The target is a YCII-related domain-containing protein from the FCB group of bacteria, possibly a single domain of it.

Target sequence: MPYRCMLRISFGEVGRSLTADEFATNGEKFKGLMQDWKKAGIRLIGTFGNSAHPGGYAHELLLEVNNYDDVGLIDRGLMREIKFESHQVDFGTAREWAEQGWDDA

Starting nanobody, numbered sequentially along the chain: QVQLVESGGGLVQAGGSLRLSCAASESISSLDFVGWFRQAPGPEREFVATILIGDGITYYRNSVKGRFTISRDNAKNTVYLQMNNMKPEDTAVYYCAAVRPLFSTKADKWDYWGQGTQVTVSS

All structures and binding effects here are computed, and only experiments could confirm them.

The binder's Pro101, in CDR3, has no assignable contacts because the starting design has no reliable pose. Does P101G sacrifice predicted binding strength? No, it improves, and this mutant becomes the parent sequence. Gly101 makes no consistent contact, so the benefit is probably indirect: removing proline's backbone constraint may let the loop settle against the target.

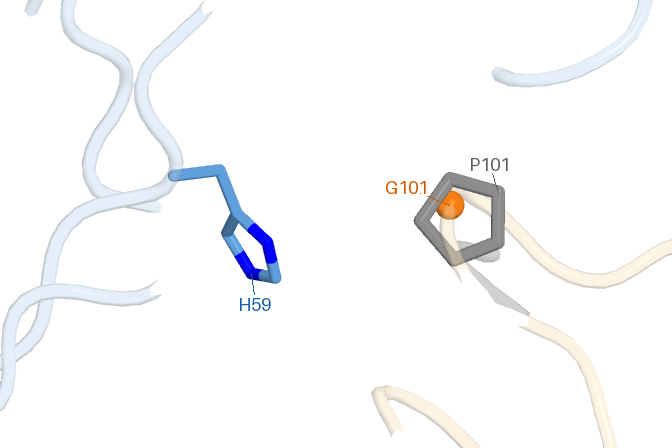
P101G near the target's His59, with the old side chain gray, the new one orange and target residues blue. Each close-up shows one of several predicted models, with close polar atoms joined by dashes; a bond that most other predictions lack is treated as absent in the text.

In CDR1, the binder's Phe33 rests on the target's Phe23. Does F33L undermine what the parent sequence does well? No, it is predicted to build on it, and F33L is kept. Leu33 has no stable contact, but the pose shifts. The binder's Leu52 gains target Phe23, its Ile57 gains Gly12, and its Asp55 trades Tyr57 for Ala58. The smaller side chain may leave room for CDR2 to seat better.

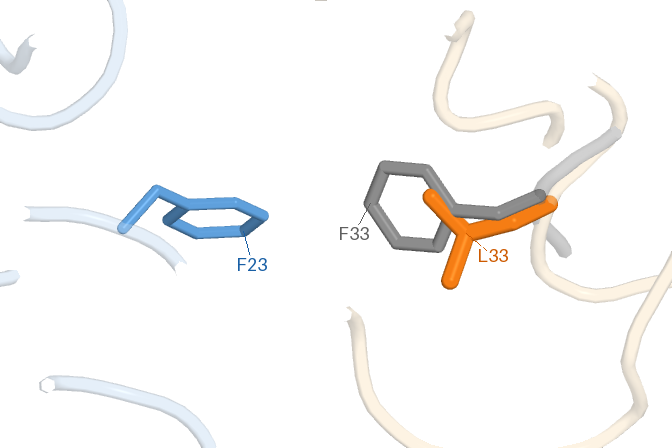
F33L beside the target's Phe23.

The binder's Ser29, also in CDR1, grazes the target's Gly49 and Asn50. Is the S29R mutant predicted to be an improvement? No, it is roughly equal, so the parent sequence stands. Arginine extends the light contact to target Ser51, apparently without finding a firm partner.

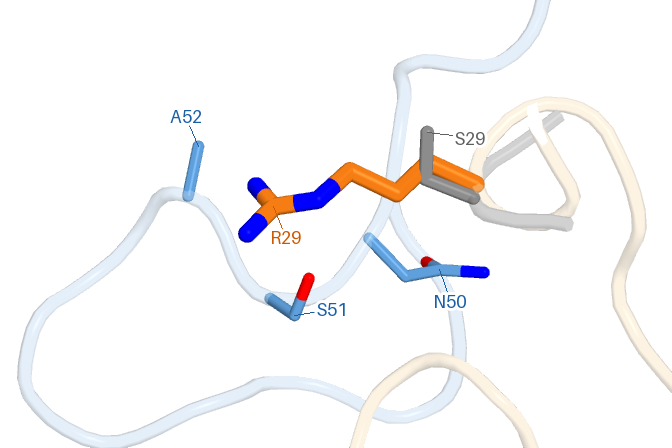
S29R with the target's Asn50, Ser51 and Ala52.

Assume I53V is introduced in CDR2, where the binder's Ile53 has no lasting contact with the target. Is binding predicted to drop? No, it stays level, and the substitution is not adopted. Valine makes no lasting contact either, so the lost methyl group probably matters little.

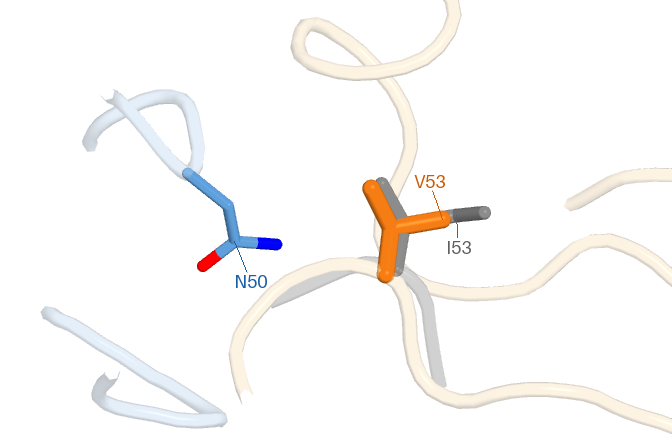
I53V near the target's Asn50.

The binder's Tyr59, in CDR2, hydrogen-bonds to the backbone of target Gly15 and lies against Leu18, Thr19, Ala20 and Phe23. In CDR3, Leu102 meets target Gly27, Phe30, Lys31 and His59, Phe103 covers Ala20, Phe23 and Ala24, and Ser104 brushes Ala24. Does Y59F/L102F/F103A/S104T sacrifice binding strength? Yes, the predicted loss is large. Phe59 lacks the hydrogen bond and the Thr19 contact, while Ala103 only skims target Phe23 and Gly27. Phe102 sits on target Phe30, Met34 and His59, Thr104 still brushes Ala24, and the binder's Leu33 reaches Phe23. Losing the hydroxyl at 59 and the ring at 103 plausibly hurts, although neither is tested alone.

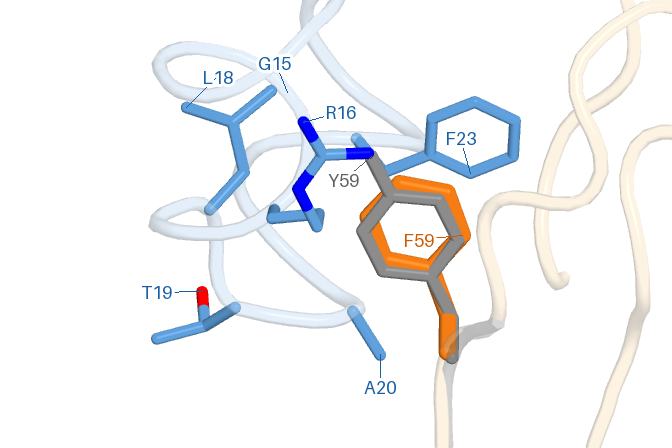
Y59F with the target's Gly15, Arg16, Leu18, Thr19, Ala20 and Phe23.

In the parent sequence, Gly101 now lightly touches the target's His59. Does G101R undermine the interface? Yes, it is predicted to do so severely, leaving no dependable pose. There are no new contacts to interpret, but a long, charged side chain may be hard to accommodate here.

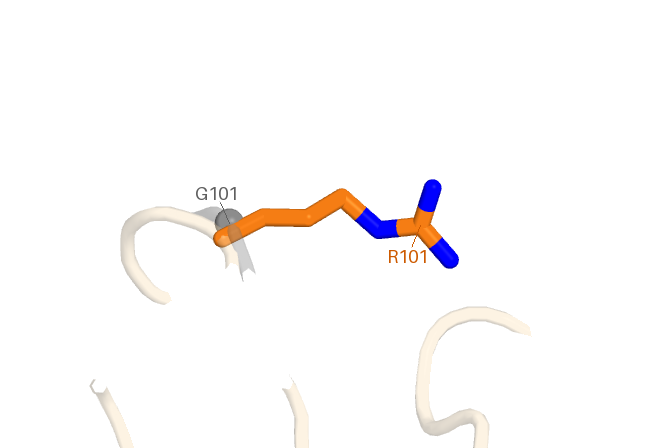
G101R, with no target residue close enough to be drawn.

The binder's Leu52, in CDR2, nestles against the target's Phe11 and Phe23. Would L52G be predicted to improve on the parent sequence? No, it is a large step backward, and the model cannot place the binder reliably. Glycine removes the hydrophobic side chain that meets both rings, and may also loosen the loop.

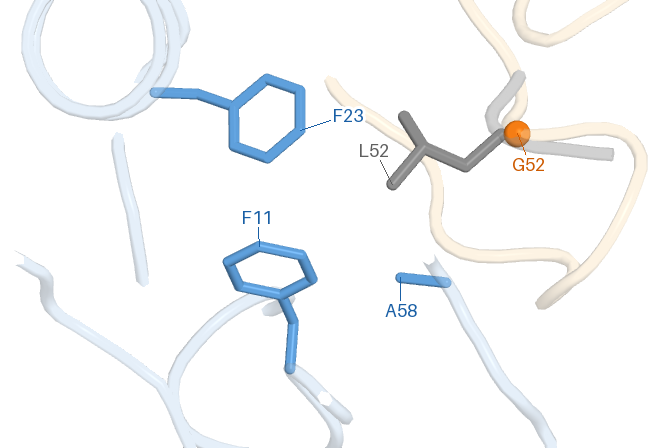
L52G with the target's Phe11, Phe23 and Ala58.

Suppose G101L replaces the binder glycine that grazes target His59. Is binding predicted to drop? No, it holds level, and Gly101 stays. Leucine packs against target Met34, His59 and Leu61, while the binder's Leu102 loses Gly27. The position evidently has room for some bulk, which suggests that arginine's trouble is its charge or its extra length.

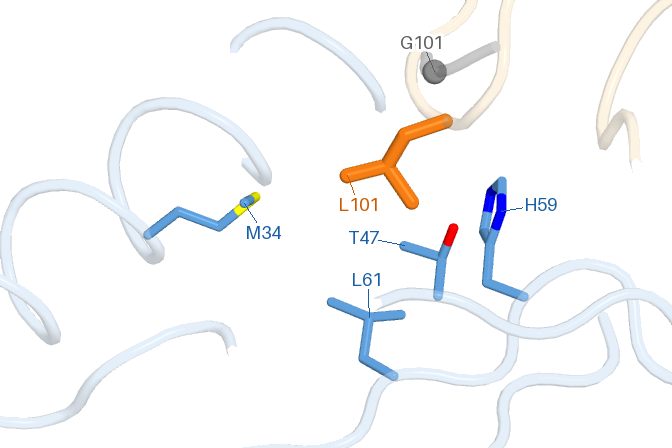
G101L with the target's Met34, Thr47, His59 and Leu61.

The binder's Gly54, in CDR2, only skims the target's Gly56 and Tyr57. Does G54T sacrifice predicted binding strength? No, strength is preserved, and the parent sequence is unchanged. Thr54 lies against target Gly49 and Ala58 and hydrogen-bonds to the backbone of Tyr57 and Ala58. However, the binder's Leu52 loses Phe23 and its Ile57 loses Gly12, so gains and losses may cancel.

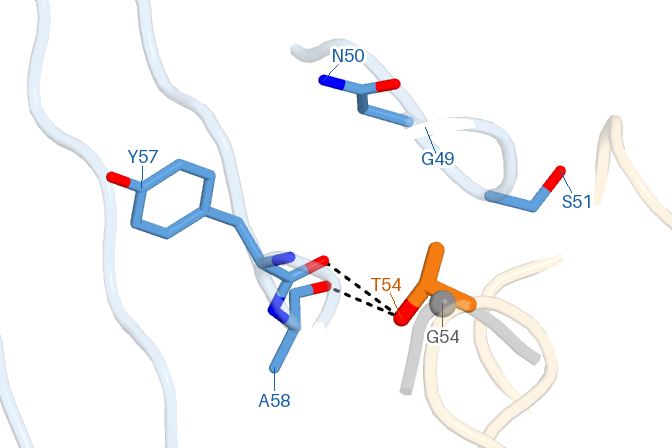
G54T with the target's Gly49, Asn50, Ser51, Tyr57 and Ala58.

The binder's Ser29 grazes target Asn50, Asp55 leans on Ala58, Tyr59 bonds to Gly15, and Tyr59 and Phe103 both cover Ala20 and Phe23. Does S29K/D55N/Y59E/F103Y undermine this arrangement? Yes, predicted binding is far worse, with no trustworthy pose. Glu59 would put a charge where a ring lay on mostly nonpolar residues. That is a plausible cause, but the other substitutions may contribute.

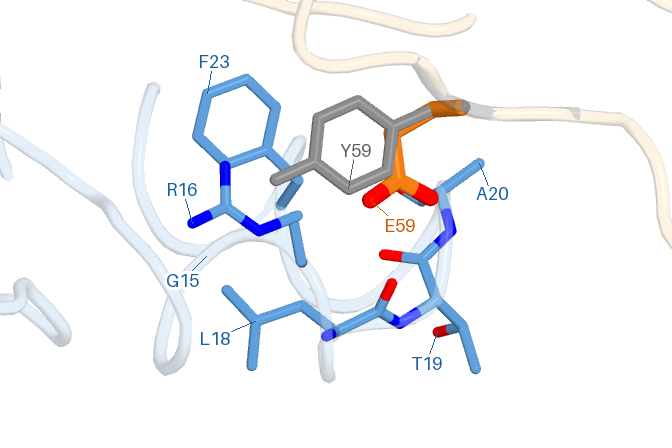
Y59E overlaid on the parent's pose, with the target's Gly15, Leu18, Ala20 and Phe23.

The binder's Ser29 and Gly54 lightly touch target loops, while Leu102 and Phe103 pack along the helical stretch from Ala20 to Lys31. Is S29K/G54R/L102F/F103L predicted to be an improvement? No, it is much worse, and no convincing pose emerges. Arginine may crowd position 54, or the exchanged CDR3 side chains may fit the helix poorly. This mutant cannot separate those possibilities.

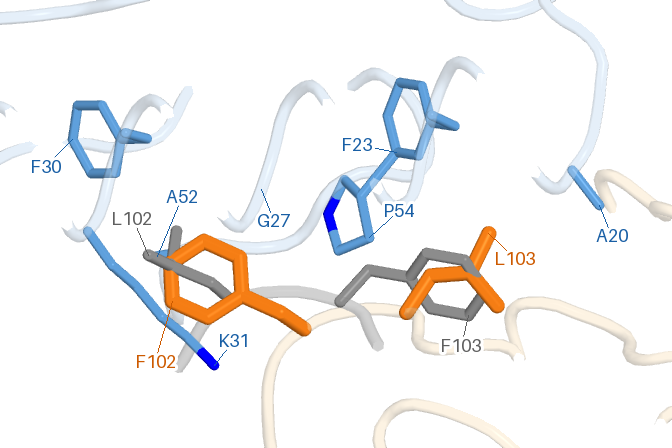
L102F/F103L with target residues including Ala20, Phe23, Gly27, Phe30 and Lys31.

Assume D32N/L52P/D55E/F103E is introduced. Beforehand, the binder's Asp32 in CDR1 contacts target His59, Leu52 meets Phe11 and Phe23, Asp55 touches Ala58, and Phe103 covers Ala20, Phe23 and Ala24. Is binding predicted to drop? Yes, steeply, and the pose becomes uncertain. Proline could distort CDR2, and Glu103 would bring a charge to a hydrophobic patch, though no single substitution can be blamed.

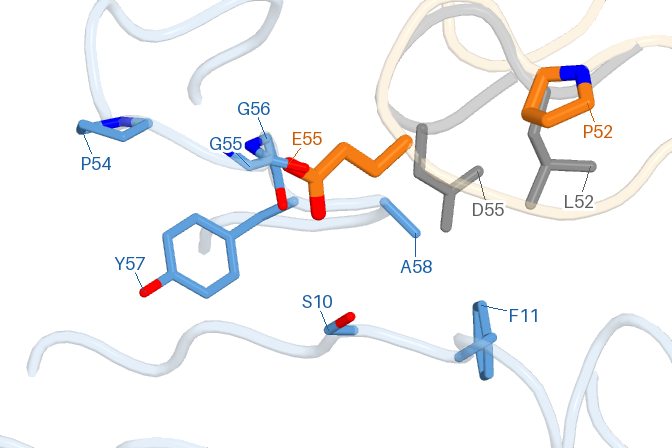
L52P/D55E overlaid on the parent's pose, with target residues including Phe11, Gly56, Tyr57 and Ala58.

The binder's Ser29 and Gly101 brush target Asn50 and His59, respectively, while Tyr59 and Phe103 share Ala20 and Phe23. Does S29N/Y59S/G101R/F103L sacrifice binding strength? Yes, the computed loss is large, again without a reliable pose. G101R does comparable harm alone, so this says little about the others, even though they remove both aromatic rings.

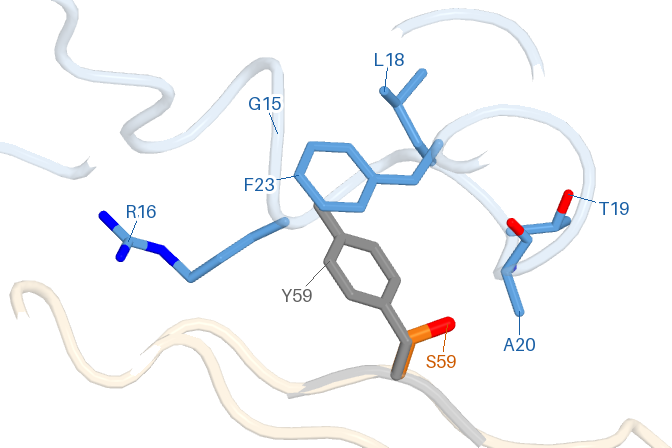
Y59S overlaid on the parent's pose, with the target's Gly15, Leu18, Ala20 and Phe23.

The binder's Ser29 skims target Gly49 and Asn50, Leu52 rests on Phe11 and Phe23, and Gly54 grazes Gly56 and Tyr57. Its Lys109, in CDR3, has no consistent contact. Does S29R/L52I/G54A/K109Q undermine what the parent sequence does well? No, it is predicted to build on it, and this mutant becomes the new parent sequence.

Arg29 and Ala54 both hydrogen-bond through their backbones to target Asn50, against which Arg29 also packs. Ile52 keeps both target rings, and Gln109 brushes Lys31. The binder's Leu33 and Thr50 gain target Phe23 and its Leu102 gains Met34, while its Asp55, Ile57 and Tyr59 lose Ala58, Gly12 and Thr19, respectively. Since S29R alone is neutral, the gain probably depends on the other substitutions or on the combination.

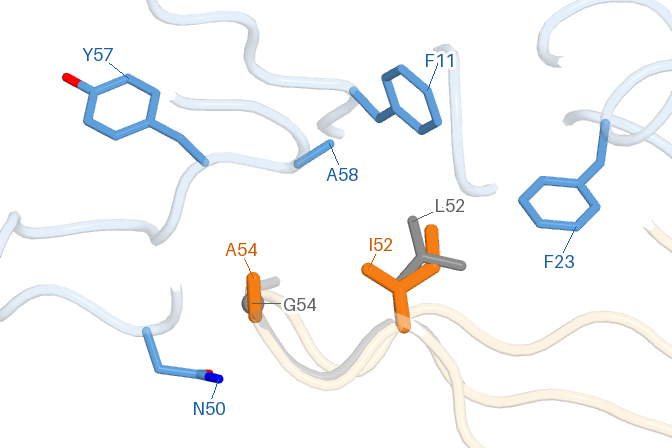
L52I/G54A with the target's Phe11, Phe23, Asn50, Tyr57 and Ala58.

Now the binder's Arg29 and Ala54 bond to target Asn50, Leu33 touches Phe23, and Gly101 has no stable contact. Is R29S/L33F/A54G/G101P, which restores the starting residues at these positions, predicted to be an improvement? No, it is a large step backward. The hydrogen bonds to Asn50 vanish, although Phe33 contacts target Phe23 and His59, and Pro101 grazes His59. The binder's Thr50 loses Phe23, Leu102 loses Met34, and Phe103 trades Phe11 for Ala24. The result agrees with the earlier gains from F33L and P101G, but the loss cannot be divided among the reversions.

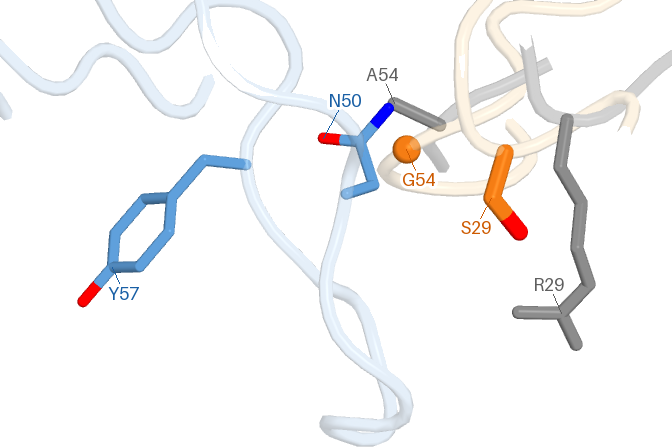
R29S/A54G with the target's Asn50 and Tyr57.

Suppose S104R is introduced, where the binder's Ser104 lightly touches target Phe23 and Glu28. Is binding predicted to drop? Yes, it drops, and serine is retained. Arg104 only grazes Phe23, forming no salt bridge with Glu28, and the pose shifts. The binder's Asp55 gains packing and a hydrogen bond with target His59, but Thr50 loses Phe23, Ile57 loses Gly15, and Leu102 trades Phe30 for Phe11. The long side chain may nudge the binder out of a better fit.

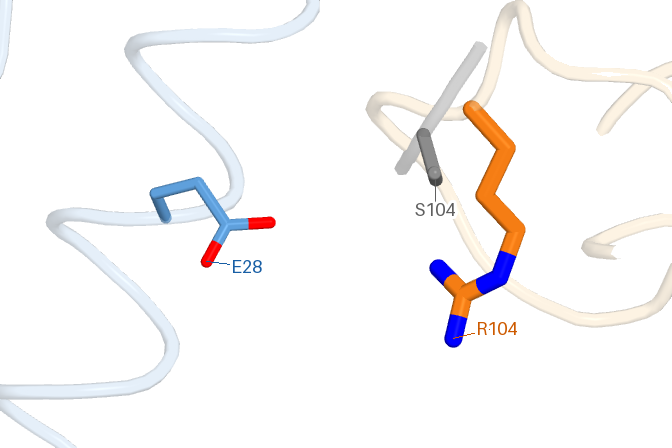
S104R near the target's Glu28.

The best design carries S29R/F33L/L52I/G54A/P101G/K109Q. It is predicted to bind far better than the starting nanobody, with moderate confidence in the modelled interface.

Final sequence: QVQLVESGGGLVQAGGSLRLSCAASESIRSLDLVGWFRQAPGPEREFVATIIIADGITYYRNSVKGRFTISRDNAKNTVYLQMNNMKPEDTAVYYCAAVRGLFSTKADQWDYWGQGTQVTVSS

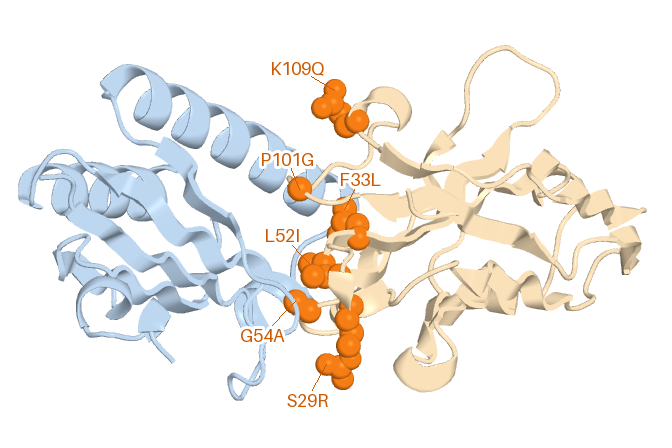
The final complex, with the target pale blue, the binder pale orange and side chains that differ from the start as orange spheres.

The predictions favor a binder that surrounds the target's Phe23 with largely nonpolar surface, supplied here by Leu33, Thr50, Ile52, Tyr59, Phe103 and Thr105. Position 52 suits a branched hydrophobic side chain that also reaches target Phe11, and leucine is preferred to phenylalanine at 33. Tyr59 offers both a ring and a hydrogen bond to the target's Gly15 backbone, while the binder's Ile57 lies against Gly15 and Arg16. In CDR3, Leu102 covers target Phe30, Lys31 and Met34, and Phe103 also reaches Phe11, Ala58 and His59. Tyr59, Leu102 and Phe103 look worth keeping, although they are only ever changed alongside other residues. Arg29 and a small residue at 54 accompany backbone hydrogen bonds to target Asn50, and glycine or leucine suits 101.

The predictions disfavor glycine at 52, proline or arginine at 101, and arginine at 104. Less certainly, they argue against acidic replacements for the binder's rings at 59 and 103, and they give little reward to new contacts that cost existing packing around the target's Phe23.